Substitutions in a nanobody against nucleoside 2-deoxyribosyltransferase

The target is a bacterial nucleoside 2-deoxyribosyltransferase.

Target sequence: MAKNKVIYLSGPIMDEHLGEARAWREKAKELLRGEFKLLDPMRRKFEDHQVDSSNEIVEFDLQDIRDADIILVNYNKPSIGTSMEVFYAAHNLGKFVVAFSPFEFKDCSPWMVRYCTKILPSLESSCSYIINHFSSDIDRYE

Starting nanobody: QVQLVESGGGLVQAGGSLRLSCAASGSISNIARMGWYRQAPGKQRELVAAIRKNGKTVYADSVKGRFTLSRDNAKNTVYLQMNSLKPEDTAVYYCNVLLEEAYWGQGTQVTVSS

The two are predicted to dock like this:
Amino acid sequence: MAKNKVIYLSGPIMDEHLGEARAWREKAKELLRGEFKLLDPMRRKFEDHQVDSSNEIVEFDLQDIRDADIILVNYNKPSIGTSMEVFYAAHNLGKFVVAFSPFEFKDCSPWMVRYCTKILPSLESSCSYIINHFSSDIDRYE
Amino acid sequence: QVQLVESGGGLVQAGGSLRLSCAASGSISNIARMGWYRQAPGKQRELVAAIRKNGKTVYADSVKGRFTLSRDNAKNTVYLQMNSLKPEDTAVYYCNVLLEEAYWGQGTQVTVSS
Repeated sequence: MAKNKVIYLSGPIMDEHLGEARAWREKAKELLRGEFKLLDPMRRKFEDHQVDSSNEIVEFDLQDIRDADIILVNYNKPSIGTSMEVFYAAHNLGKFVVAFSPFEFKDCSPWMVRYCTKILPSLESSCSYIINHFSSDIDRYE
Repeated sequence: QVQLVESGGGLVQAGGSLRLSCAASGSISNIARMGWYRQAPGKQRELVAAIRKNGKTVYADSVKGRFTLSRDNAKNTVYLQMNSLKPEDTAVYYCNVLLEEAYWGQGTQVTVSS
């Protein structure tokens, strides 16, 4: 029995924007759960008395990326952390990286063009692309 | 703009059947996926069945063998035939159409009594 492909949800998680960070991830889960397994880094809760949270957050996120088949990237607002995750996933691990961004392809950073498998204009179009691409391992390459 | 028209919900006894219908209209070229989700009180909305552009179908494990999704491409309509209904199938069922945006029906209540 084939296992569901695993998608890691990459994007900024900043205290002042937690609502935005959560909202798109919940939408992605709604659209993709049932066909894919989702790894959402926001699922982890760390209290102040727990070890160095910054180091643990990064190491757990990197492990999620290693465990994932597909990296779905919210690049609406570029961030250092998100860009490092894209680099690690693509350059080091050869993962399938789908990003959504409001910028036209020609206006995207050369780094994103180089390391993203696909750049699309929205979360929904990214989900559509992933579903169509992975709906049959034999029927379609793209 | 995409409009969805849902029909077919209601109350049935366990072991009974219902057929849900969802017709899509408007700017509907290039639909990637059409299908049904359901949400029971206090639970997350979950995929029940979907048909992709290439005709391939997927079903939640809990409904395999009991539910059948079919599509009439000429009418851009999907049908969910729900047989051997169980009380745990009780939920609001939402039509979903995915293209460059995700479109949701208003939901139709399905209640399966013991």

All structures and outcomes here are computed rather than measured, with each effect judged by comparing predicted interfaces.

L98D, in the nanobody's CDR3 (numbered sequentially along the chain), ranks far worse than the starting design. Leu98 rests against the target's helical Cys127 and Ser128, whereas the aspartate variant cannot be placed reliably. Burying a carboxylate where a hydrocarbon chain fitted is probably costly. The starting design remains the current lead.

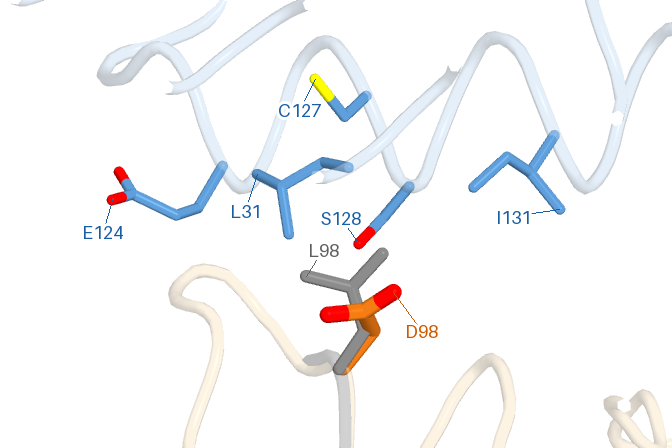
L98D overlaid on the earlier pose, with the old side chain gray, the new one orange and target residues, including Cys127 and Ser128, blue. Dashes in these pictures mark polar contacts in a single prediction; the text counts only contacts that most of the models share.

R52F and K53R, together in CDR2, are predicted to strengthen binding greatly. Arg52 forms a salt bridge with target Glu35; Phe52 instead lies across the target's Leu32 to Glu35 stretch and Ile131. Arg53 hydrogen-bonds to target Asn132, which lysine only grazed. The nanobody shifts, gaining a bond from its Asn30 backbone to that asparagine and losing several polar contacts, including its own Arg33's salt bridge to target Glu35. Broad packing may outweigh the lost charge pairs, though neither substitution can be credited alone. Both are carried forward.

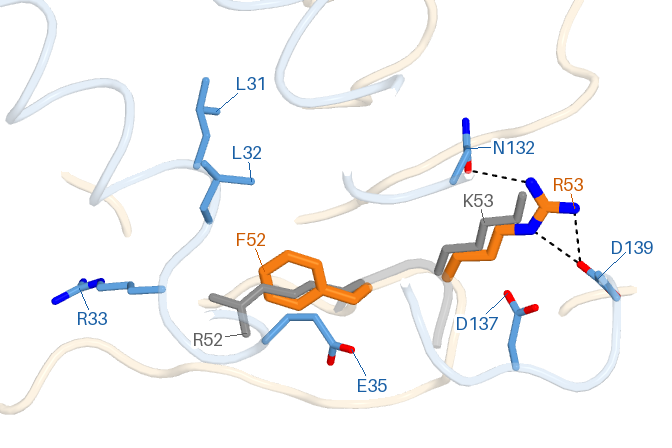
R52F and K53R near target Leu32, Glu35 and Asn132, with the old binder overlaid on the new pose.

With N54S in CDR2, predicted affinity increases sharply. Serine preserves the hydrogen bond to target Glu35 without asparagine's packing against target Ser135, and the binder's Phe52 now also reaches target Leu31. The smaller side chain may let the loop settle, although these modest changes hardly explain so large a gain. This variant becomes the current lead.

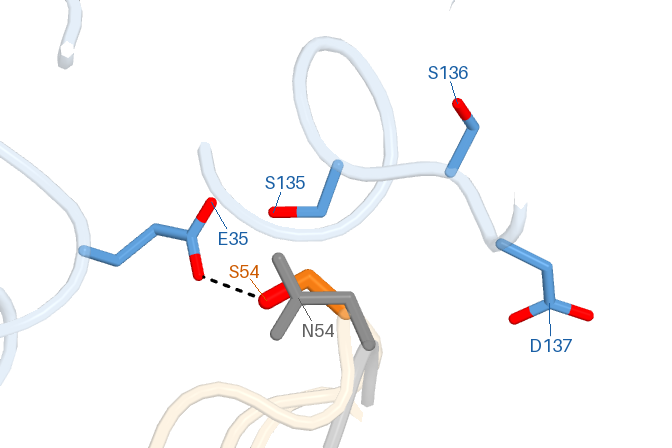
N54S beside target Glu35 and Ser135.

L98I in CDR3 is expected to reduce affinity greatly. Leu98 lies against target Glu124 and Ser128, and with isoleucine no dependable pose emerges. Since the two are equal in size and similarly hydrophobic, branching next to the backbone is the likely difficulty.

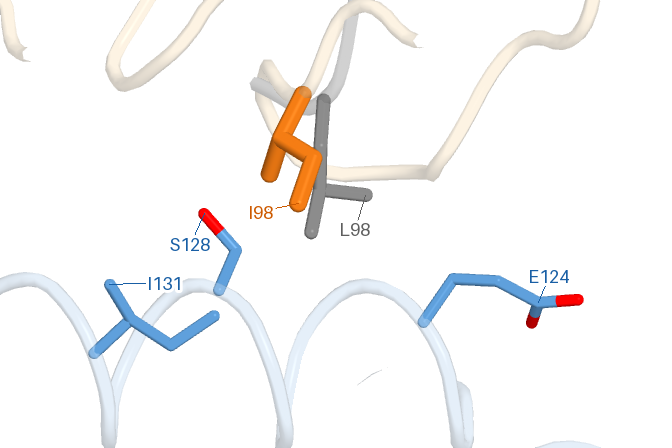
L98I near target Glu124, Ser128 and Ile131.

Pairing F52I in CDR2 with L99Y in CDR3 gives a variant that ranks far worse. In the current lead, Phe52 covers target Leu31 through Glu35 and Ile131, while the Leu99 backbone bonds to target Ser128. The variant's placement is too uncertain to assign contacts. Losing the flat ring is a plausible cause, but the tyrosine may contribute.

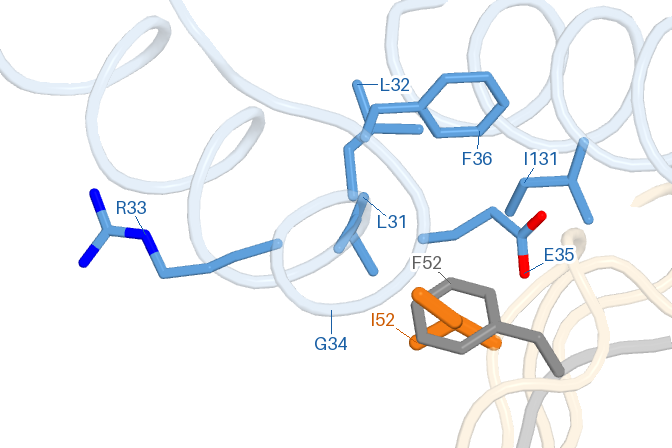
F52I overlaid on the earlier pose, among target Leu31 to Phe36 and Ile131.

V58N in CDR2 and A102I in CDR3 are jointly predicted to boost binding. Valine only brushes target Arg33 and Gly34, whereas Asn58 leans on that arginine and hydrogen-bonds to its backbone. Ile102 reaches target Leu31 and Glu124, where alanine had no lasting contact. The binder's Leu98 also regains target Cys127, and its Glu100 forms a main-chain bond with target Ser125. Either new side chain could account for the gain, and both enter the current lead.

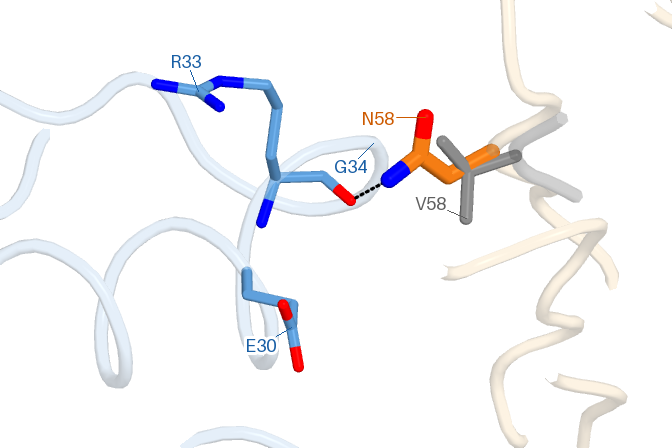
V58N beside target Glu30, Arg33 and Gly34.

Predicted affinity decreases steeply with A32T in CDR1. Ala32 fits against target Ser128 and Ile131. Threonine hydrogen-bonds to that serine and touches target Ile131 and Asn132, but the binder's Asn30 loses its backbone bond to the latter. The extra bulk may displace the loop from the helix, at a cost the new bond does not repay.

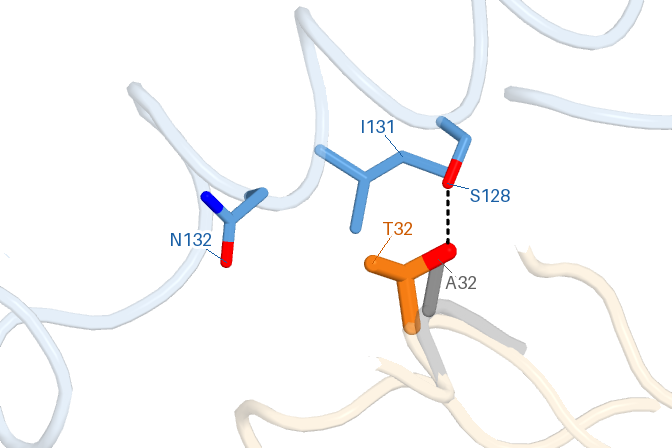
A32T against target Ser128, Ile131 and Asn132.

N58E in CDR2, combined with L98M in CDR3, is predicted to weaken binding greatly. Glu58 makes a salt bridge with target Arg33 in place of the bond to its backbone. Met98 keeps target Ser128 but exchanges Glu124 and Cys127 for Leu31 and Ile131, and the main-chain bond between binder Glu100 and target Ser125 disappears. An exposed charge pair may be poor compensation for backbone bonds, though the two substitutions' effects cannot be separated.

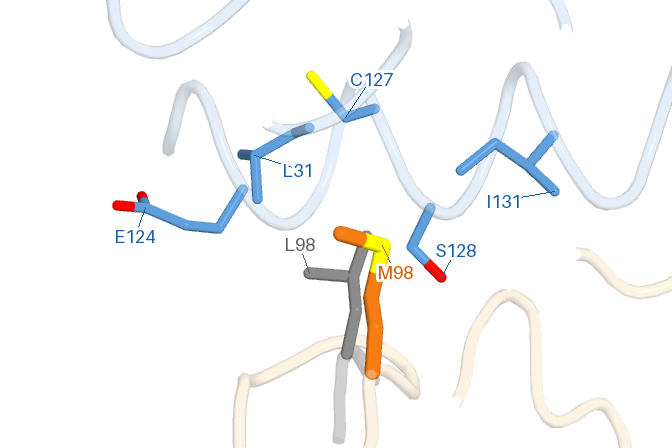
L98M among target Leu31, Glu124, Cys127, Ser128 and Ile131.

The variant carrying S54Y in CDR2 and L99R in CDR3 ranks worse than the current lead. Tyr54 lies against target Ser135 and Ser136 but lacks serine's hydrogen bond to target Glu35. Arg99 retains the backbone bond to target Ser128. The lost bond at position 54 is the more visible explanation, although the added charge could also matter.

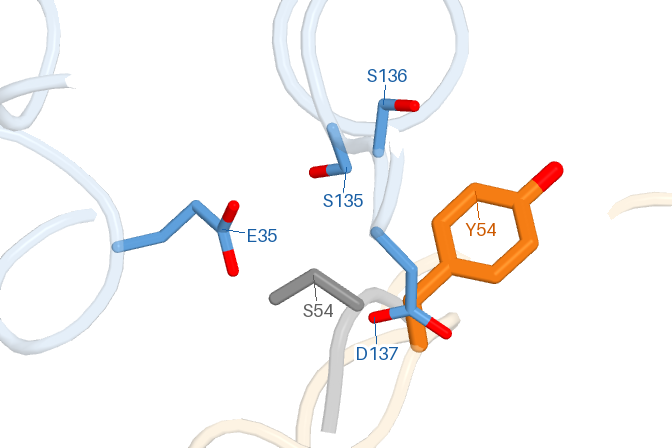
S54Y near target Glu35, Ser135 and Ser136.

L98I, now made in a lead containing Asn58 and Ile102, is predicted to diminish binding, though less severely than before. Isoleucine touches target Ser128 and Ile131 while releasing Glu124 and Cys127. The binder's Arg53 gains contacts with target Ser135 and Asp137, but its Asn30, Ala32 and Phe52 each lose an interaction. The altered branching seems to disturb the seating of the other loops.

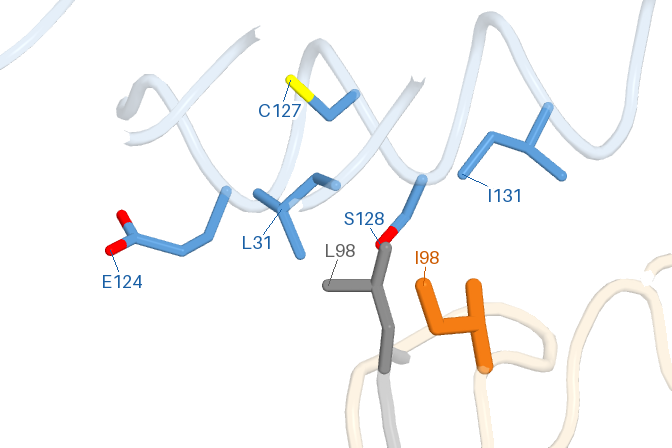
L98I among target Glu124, Cys127, Ser128 and Ile131.

F52L in CDR2 ranks far worse. Of the whole target patch under the ring, leucine retains only Glu35. The binder's Arg33 also loses its bond to the backbone of target Leu31, and its Lys56 loses a hydrogen bond to target Asn4 and a salt bridge to target Glu35. This single substitution suggests that the ring both fills the site and holds neighbouring polar contacts in register.

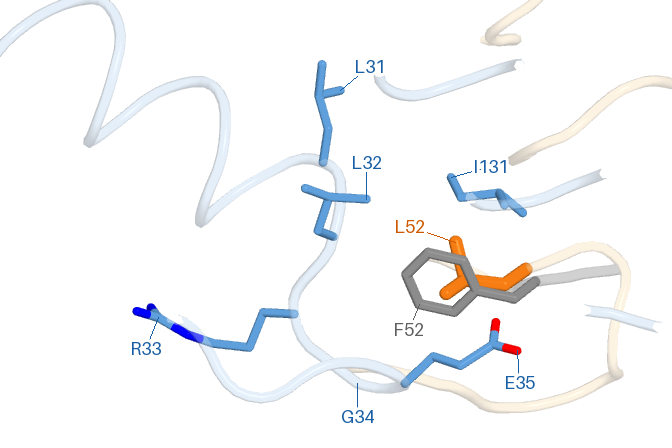
F52L beside target Leu31 to Glu35 and Ile131.

F52L with the adjacent R53Q is expected to reduce affinity substantially. Leu52 here touches target Glu35 and Ile131, still much less than phenylalanine covers, and the binder's Arg33 and Lys56 lose the same bonds. Gln53, like arginine in the current lead, only skims target Asn132 and Ser135, and offers no apparent compensation.

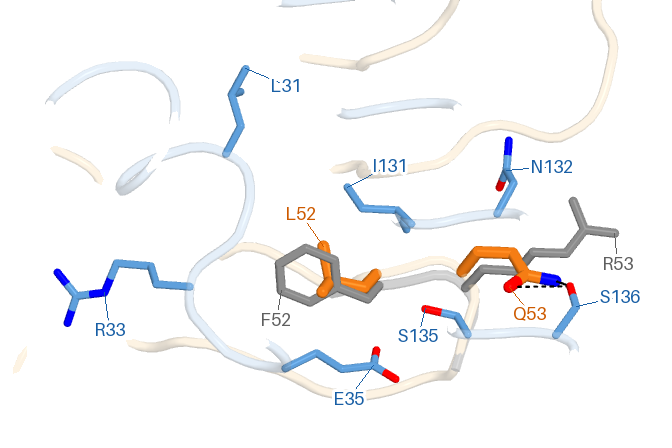
F52L and R53Q near target Glu35, Ile131, Asn132 and Ser135.

F52S is predicted to weaken binding markedly. The binder no longer has a well-defined position on the target. A small hydroxyl side chain presumably leaves bare the surface that the ring covered, from target Leu31 to Glu35 and across to Ile131.

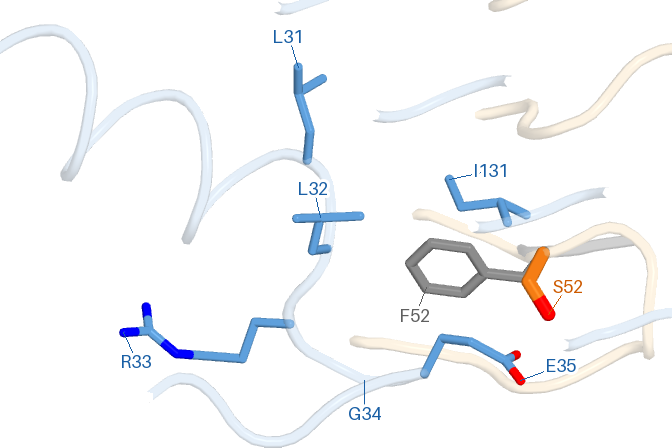
F52S overlaid on the earlier pose, beside target Leu31 to Glu35 and Ile131.

When I31Q in CDR1 accompanies F52I in CDR2, predicted affinity decreases greatly. The binder's Ile31 has only a glancing contact with target Asn132, while its Phe52 is central, and the variant yields no trustworthy pose. The other replacements at position 52 point to loss of the ring, without excluding an effect of glutamine.

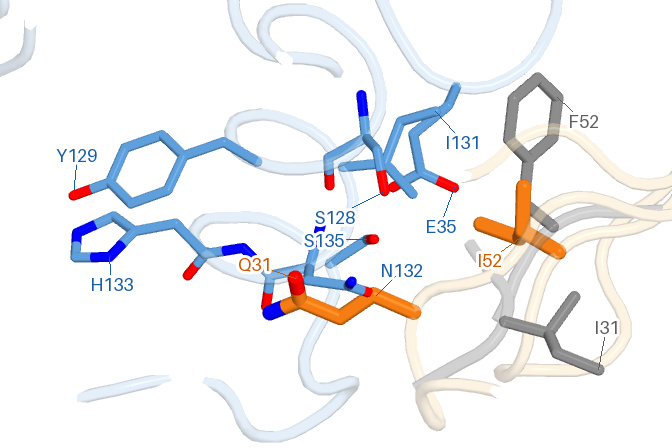
F52I and I31Q overlaid on the earlier pose, near target Glu35, Ile131 and Asn132.

R33Y in CDR1 and E100L in CDR3 together rank far worse. The binder's Arg33 donates hydrogen bonds to the backbone of target Glu30 and Leu31; tyrosine keeps only the packing against Leu31, a residue that binder Ile102 no longer reaches. Leu100 preserves the main-chain bond to target Ser125. Arginine suits the exposed carbonyls at a helix end, so its removal is the likelier cause, though it is not tested alone.

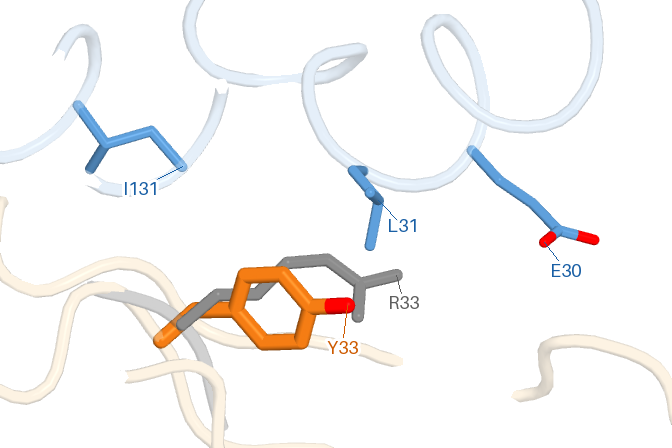
R33Y beside target Glu30, Leu31 and Ile131.

The best design overall carries R52F, K53R, N54S, V58N and A102I. It ranks far better than the starting nanobody, and its interface is predicted with confidence.

Final nanobody: QVQLVESGGGLVQAGGSLRLSCAASGSISNIARMGWYRQAPGKQRELVAAIFRSGKTNYADSVKGRFTLSRDNAKNTVYLQMNSLKPEDTAVYYCNVLLEEIYWGQGTQVTVSS

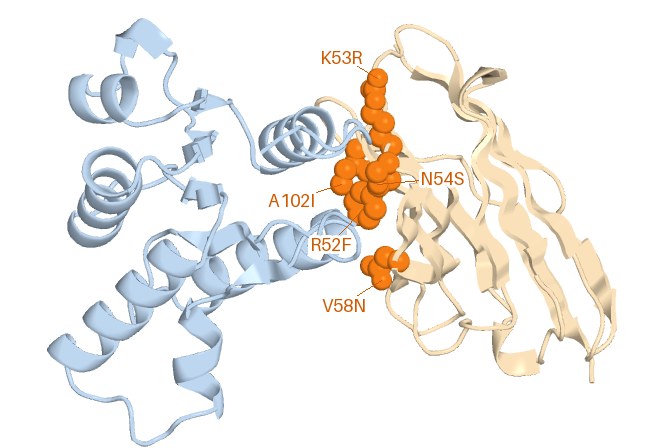
The final complex, with the target pale blue, the binder pale orange and side chains that differ from the start as orange spheres.

Against this target, the predictions favor a binder that spans the Glu30 to Glu35 segment and the helix from Glu124 to Asn132. Shape appears decisive at the centre. Binder position 52 favors phenylalanine over smaller aliphatic or polar residues, position 98 favors leucine even over its isomer, and position 32 favors alanine over the bulkier threonine.

Around this core, the favored design has a small hydrogen-bond donor, Ser54, facing target Glu35, with binder Lys56 supplying the opposite charge. The binder's Arg33 and Asn58 bond to the target's backbone and its Ile102 adds hydrophobic packing, although the evidence for these three comes from paired substitutions. The predictions disfavor removing the ring at 52, placing an acidic or beta-branched residue at 98, and gaining a side-chain hydrogen bond or salt bridge at the expense of existing backbone bonds.